Biochemist: The target is ribosome-binding factor A from Pseudomonadota.

Target sequence: MKRPVKRAFPRARRIEAAIRDSVASMVLKGELKDPRLKQIVISGVEVSRDLQVATIYFIVLGERDQGVLAEQRKALGHAAGYIQRRLAHELELRRAPELRFLVDESFEQGSRIDELLRNL

Starting binder: QESLRLIKKILALMVAIAIRHKLTADEFKKLYQNFVKKYEPEFSEEDLKKMKKAFKKIKEYLFQ

Co-folded model of the target and the binder:
């Protein structure tokens, strides 16, 4: 039921959610102009204990292709400086974390979800 | 249509969050309600109806 330690929301979890929501909004609203990023969705964020590194997980809508994923990771890397500056400003961080981008391997159902949404 | 693409992305984001964090059906519904509240000014009534219909299909798929 309850954990043996104090019942409080971790600071890291709040920061992770804030970063996820900010970056997801940038992607959802088309604020990252690279055309390689049109089909990605930000799924999660993990920050290091000292808040120096943020790992941003993403998925790709539609068919999964390793060459396309490599290009999308490259495009996110090129946008990293812009994303960092936006995060530092929006979240009033002393220093924006270094950004790393990984494909979300826990999301294996992307093609099936795309199928369910095809007829919208 | 640009609004339909946004709906697809929002629903995909919700599913990704649900899978990554192993959300319950109730938590998934709450997440959906939060996204609807955040983005509803950008959608027509027809788009919101389509989004709700798609949400129900996805919820059924995820939580049987």

Structural biologist: All structures and effects on binding discussed here are computed, not measured.

Biochemist: What happens with Leu6 to Val and Lys8 to Gly in the binder's first helix?

Structural biologist: Leu6 rests against target Leu28, and Lys8 against target Leu117 and Leu120. Predicted affinity falls, so the starting binder remains the parent sequence. No reliable binding mode emerges. Glycine may weaken the helix and valine has less reach, but their effects can't be separated.

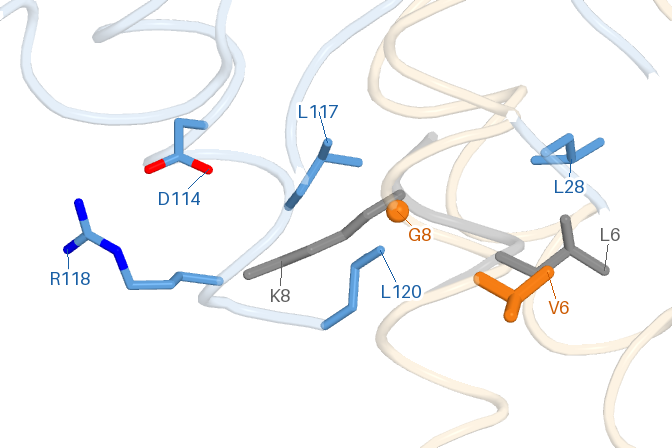
Lys8 to Gly and Leu6 to Val near target Leu28, Leu117 and Leu120, with old side chains gray, new ones orange and target residues blue. Dashes in these pictures mark polar contacts in a single prediction; the text counts only contacts that most of the models share.

Biochemist: And Ile10 to Val, in the same helix?

Structural biologist: Ile10 also touches target Leu28. Predicted affinity is essentially unchanged, and the parent sequence stays. Valine still reaches Leu28, and binder Tyr39 joins it there, so the missing methyl group seems dispensable.

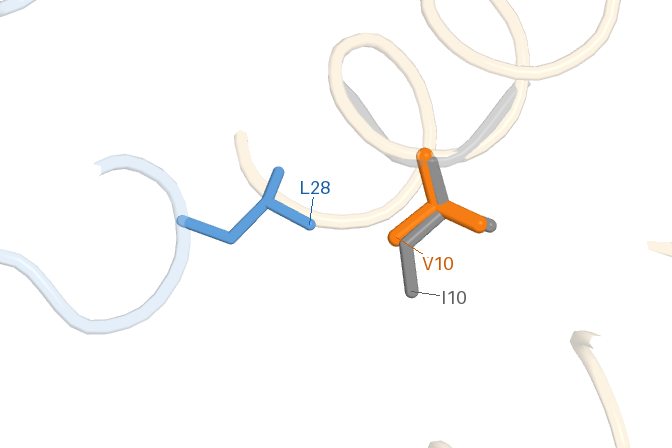
Ile10 to Val beside target Leu28.

Biochemist: What about Leu4 to Glu with Leu62 to Glu?

Structural biologist: Leu4, in the first helix, touches target Leu120; Leu62, in the third, has no consistent partner. Predicted affinity holds about level, so neither is kept. Glu62 forms a salt bridge with target Arg112, but Glu4 leaves Leu120, the binder shifts, and its Leu11 and Ile58 lose target Leu117. Gains and losses may cancel.

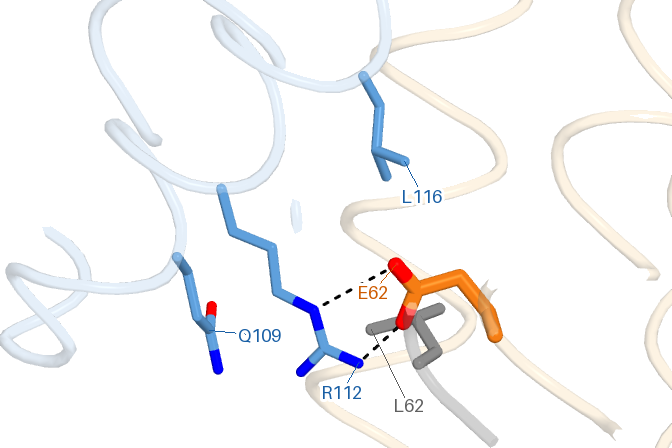
Leu62 to Glu near target Gln109, Arg112 and Leu116.

Biochemist: How does His21 to Glu fare?

Structural biologist: His21, late in the first helix, only grazes target Arg20. The mutation is predicted to stabilize the complex, and this candidate becomes the parent sequence. Glu21 makes a salt bridge with target Arg13. A negative charge plausibly suits this arginine-rich stretch better than a mostly neutral histidine.

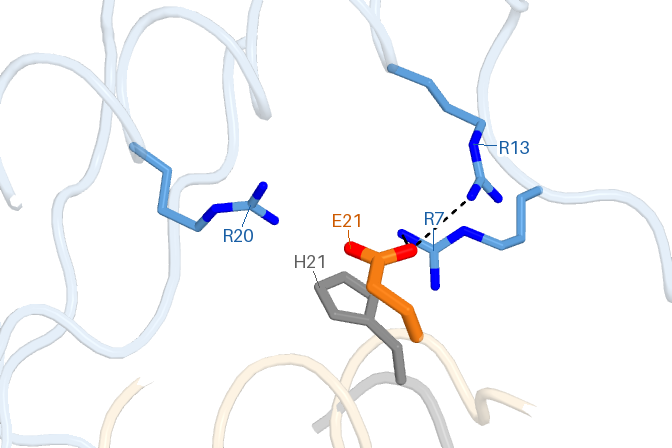
His21 to Glu with target Arg7, Arg13 and Arg20.

Biochemist: Take Ala16 to Glu with Lys38 to Arg.

Structural biologist: Ala16, in the first helix, sits against target Ser43 and Phe107, while Lys38, in the second, brushes target Asp21 and Ser25. Predicted affinity falls sharply, and both are dropped. The binder finds no dependable placement. Crowding a charge against Phe107 seems likelier to hurt than exchanging one basic residue for another, though neither is tested alone.

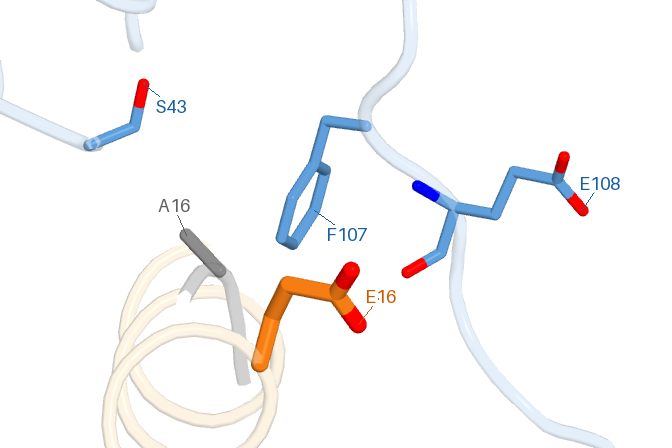
Ala16 to Glu near target Ser43, Phe107 and Glu108.

Biochemist: What do Asn34 to Lys and Glu42 to Met do?

Structural biologist: Both lie in the second helix, with no lasting hold on the target. Predicted affinity rises, and the pair enters the parent sequence. Lys34 bridges to target Asp21, despite the like charge of target Arg20 nearby. Met42 lies against target Lys29, presumably along its hydrocarbon stem. Either new contact could account for the gain.

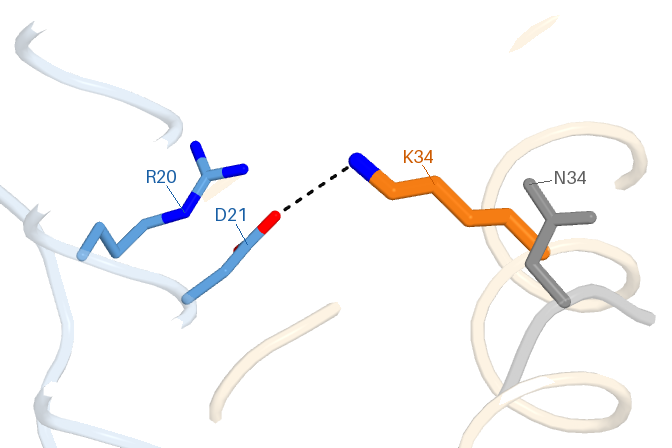
Asn34 to Lys with target Arg20 and Asp21.

Biochemist: And Lys9 to Asp with Ala54 to Val?

Structural biologist: Lys9 touches target Leu28 and Val41 and hydrogen-bonds to the backbone of target Lys38. Ala54, in the third helix, meets target Leu117 and Leu120. The pair is predicted to destabilize the complex severely and is discarded. Asp9 keeps only Leu28, and Val54 only Leu120. Aspartate is short and cannot donate lysine's hydrogen bond, which may explain part of the loss.

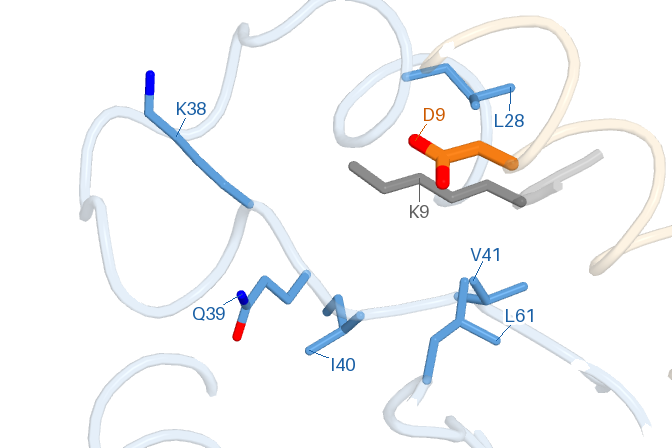
Lys9 to Asp near target Leu28, Lys38 and Val41.

Biochemist: What about Ile17 to Thr alone?

Structural biologist: Ile17, in the first helix, leans on target Arg20. There is a steep fall in predicted affinity, so isoleucine stays. Threonine only skims that arginine, and binder Arg20 loses target Gly44. The site probably needs isoleucine's larger nonpolar surface.

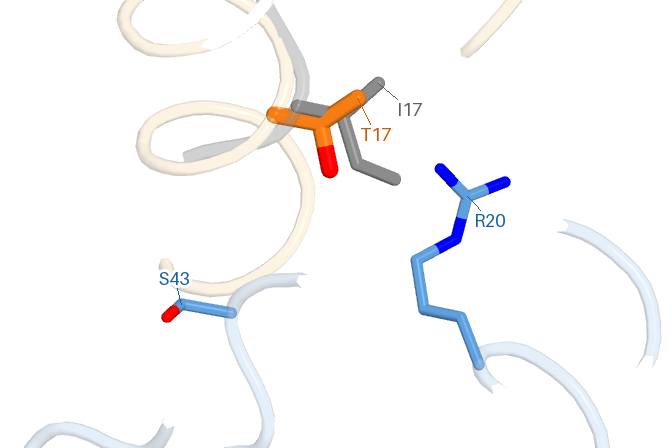
Ile17 to Thr beside target Arg20 and Ser43.

Biochemist: And Tyr39 to Ala, in the second helix?

Structural biologist: Tyr39 lies against target Leu28. This mutation is predicted to destabilize the complex greatly and isn't kept. Alanine makes no sustained contact, the binder shifts, and its Met42 loses target Lys29. The ring appears to brace the second helix against the target.

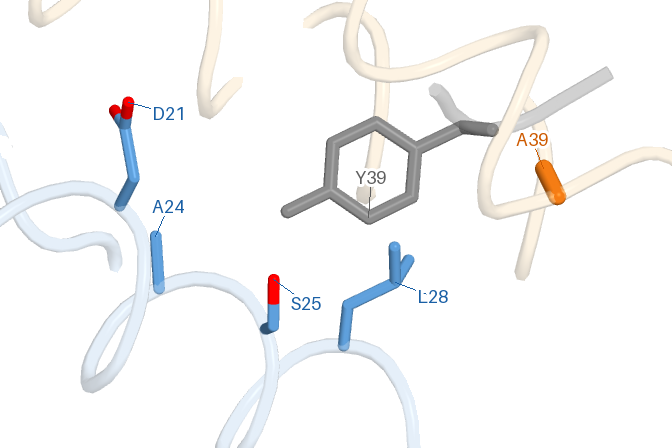
Tyr39 to Ala near target Ala24, Ser25 and Leu28.

Biochemist: Suppose Lys8 goes to Tyr and Lys9 to Phe.

Structural biologist: In the parent sequence, Lys8 bridges to target Asp114 and touches target Leu117. Lys9 has its contacts with target Leu28, Val41 and the Lys38 backbone. Predicted affinity falls a long way, and the lysines stay. No convincing complex is modelled. Rigid rings probably cannot replace flexible chains that offer both a greasy stem and a charged tip.

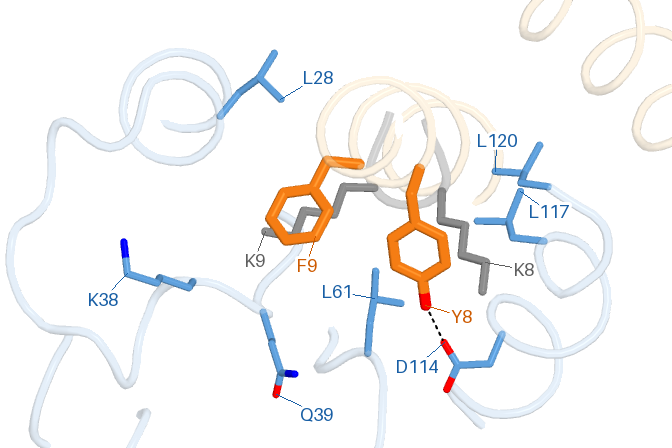
Lys9 to Phe and Lys8 to Tyr near target Leu28, Lys38, Asp114 and Leu117.

Biochemist: How about Ser3 to Ala with Ala12 to Leu?

Structural biologist: Both are in the first helix, where Ser3 has no regular target contact and Ala12 touches target Val41. Together they are predicted to stabilize the complex, giving a new parent sequence. Leu12 reaches target Val41, Ile59, Phe107 and Ile113, while Ala3 stays uninvolved. Filling that hydrophobic hollow is the likely reason, though alanine may also favor the helix.

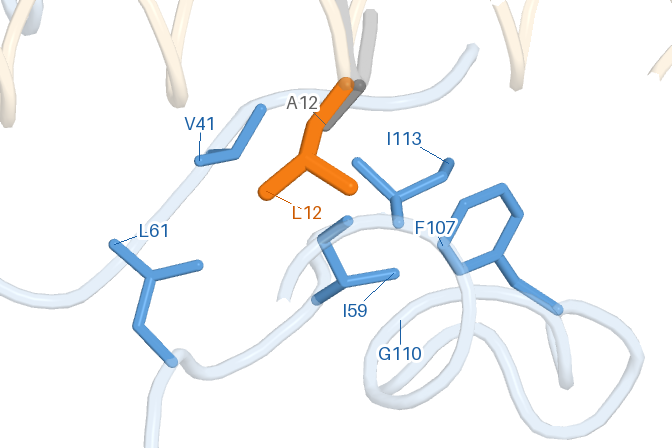
Ala12 to Leu among target Val41, Ile59, Phe107 and Ile113.

Biochemist: What comes of Leu4 to Ile with Val15 to Ala?

Structural biologist: Leu4 contacts target Leu120, and Val15, further along that helix, contacts target Phe107 and Ile113. Predicted affinity falls, leaving the parent sequence as it is. Ile4 retains Leu120, but Ala15 loses Ile113. Thinner coverage of the hydrophobic patch may be responsible.

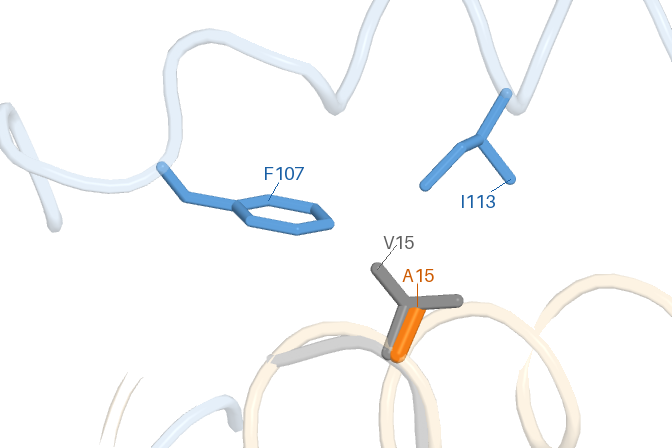
Val15 to Ala beside target Phe107 and Ile113.

Biochemist: And Phe35 to Arg with Ala54 to Asn?

Structural biologist: Phe35, in the second helix, is only marginally in contact with target Asp21; Ala54 touches target Leu120. This candidate is predicted to destabilize the complex heavily and is set aside. With no trustworthy arrangement, contacts can't explain it. Arginine might disturb the binder's own core, or asparagine might be too large and polar beside Leu120.

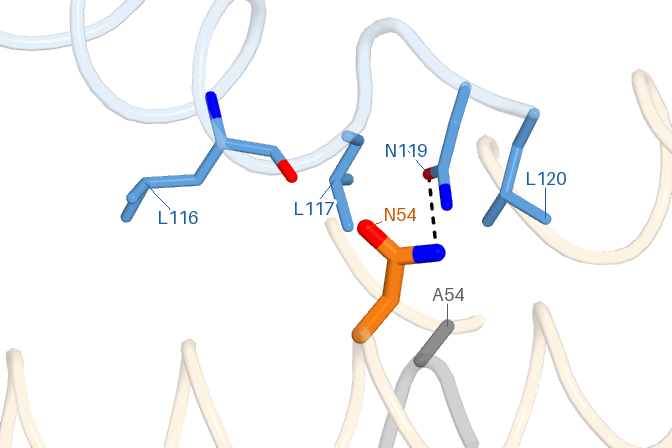
Ala54 to Asn near target Leu116, Leu117 and Leu120.

Biochemist: What about Leu4 to Ile, now with Leu13 to Thr?

Structural biologist: Leu4 meets target Leu120, and Leu13, in the middle of the first helix, meets target Arg20. Predicted affinity rises, and both join the parent sequence. Ile4 keeps Leu120, while Thr13 only lightly touches target Ala24, Leu28, Val41 and Ile42. Binder Ile17 gains target Ser43, and binder Leu11 gains target Leu117. A smaller residue at 13 may let the helix settle, but the contacts give no clear explanation, and neither mutation is isolated.

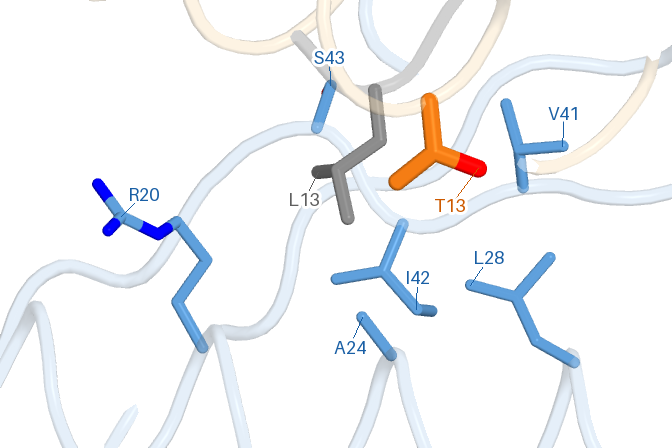
Leu13 to Thr near target Arg20, Ala24, Leu28, Val41 and Ile42.

Biochemist: How does Ile17 to Thr behave in this background?

Structural biologist: Ile17 now touches both Arg20 and Ser43 of the target. Predicted affinity again falls steeply, so it stays isoleucine. Thr17 keeps Arg20 and hydrogen-bonds to the Ser43 backbone, while binder Ile58 loses target Ile113. Even a new hydrogen bond apparently fails to make up for the lost nonpolar bulk.

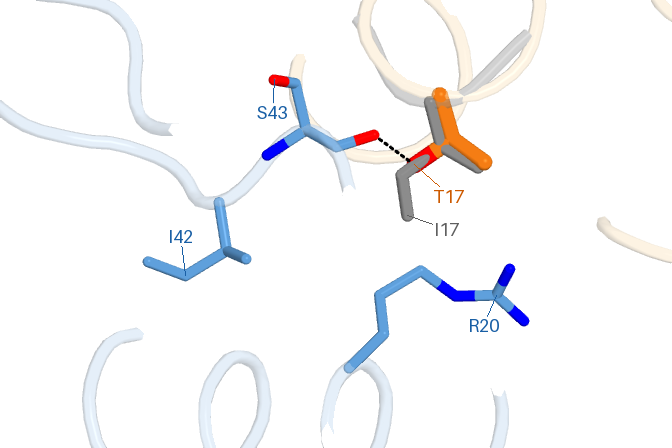
Ile17 to Thr with target Arg20, Ile42 and Ser43.

Biochemist: And Leu12 to Ile with Ala16 to Ile?

Structural biologist: Leu12 currently rests on target Ile113, and Ala16 on target Ser43 and Phe107. The pair is predicted to destabilize the complex badly and is not carried forward. Both isoleucines touch Phe107, but binder Ile17 loses Ser43, and binder Arg20 loses target Tyr57 and its salt bridge to target Glu46. Added bulk at 16 may push the helix off the target's sheet, although Ile12 could contribute.

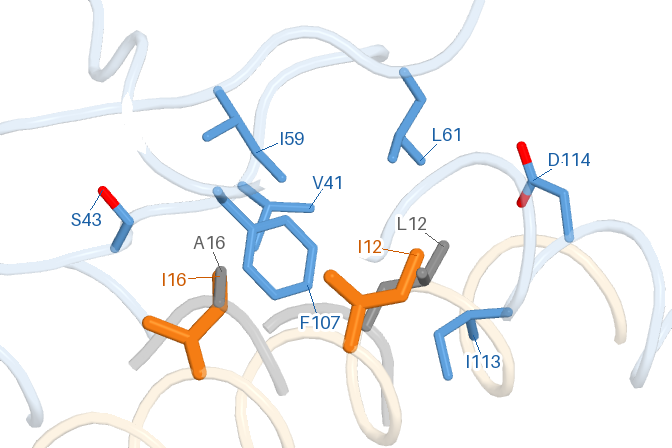
Leu12 to Ile and Ala16 to Ile near target Ser43, Phe107 and Ile113.

Biochemist: Which candidate is best overall?

Structural biologist: The one carrying Ser3 to Ala, Leu4 to Ile, Ala12 to Leu, Leu13 to Thr, His21 to Glu, Asn34 to Lys and Glu42 to Met. Its predicted affinity is far above the starting binder's, and its interface is modelled with confidence.

Final sequence: QEAIRLIKKILLTMVAIAIREKLTADEFKKLYQKFVKKYEPMFSEEDLKKMKKAFKKIKEYLFQ

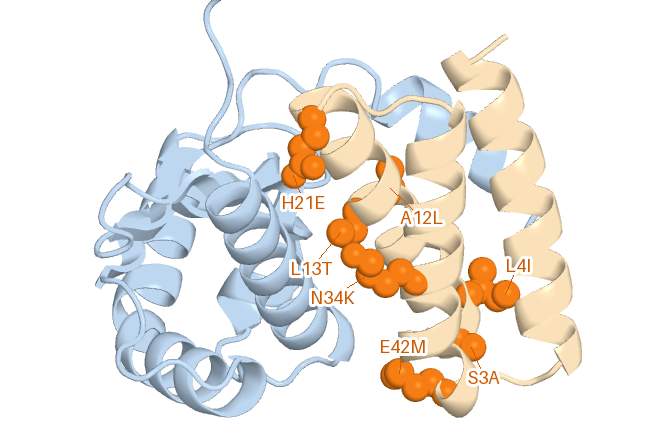
The final complex, with the target pale blue, the binder pale orange and side chains that differ from the start as orange spheres.

Biochemist: So what does this target want from a binder?

Structural biologist: The predictions favor a largely nonpolar first helix, supported by the other two. Binder Leu12, Val15 and Ile19 cover the target's Phe107 and Ile113 region, and Ile17 supplies nonpolar bulk against target Arg20 and Ser43. Binder Ile4, Leu11, Ala54, Ile58 and Tyr61 line the target's C-terminal end, from Arg112 to Leu120. Target Leu28 is covered by binder Leu6, Ile10 and the ring of Tyr39, with valine tolerated at 10 and Met42 reaching target Lys29 nearby.

Around those patches, they favor matched charges: binder Arg20 with target Glu46 and Asp104, binder Lys34 with target Asp21, and binder Glu21 with the target's arginines, Arg20 in the final model. The long lysines at binder positions 8 and 9 combine nonpolar contact with hydrogen bonds to the target backbone.

The clearest things to avoid are threonine at binder position 17 and alanine at 39, each tested alone. On the weaker evidence of paired mutations, the predictions also favor keeping 16 and 54 small, retaining Val15 and Phe35, and leaving both lysines in place.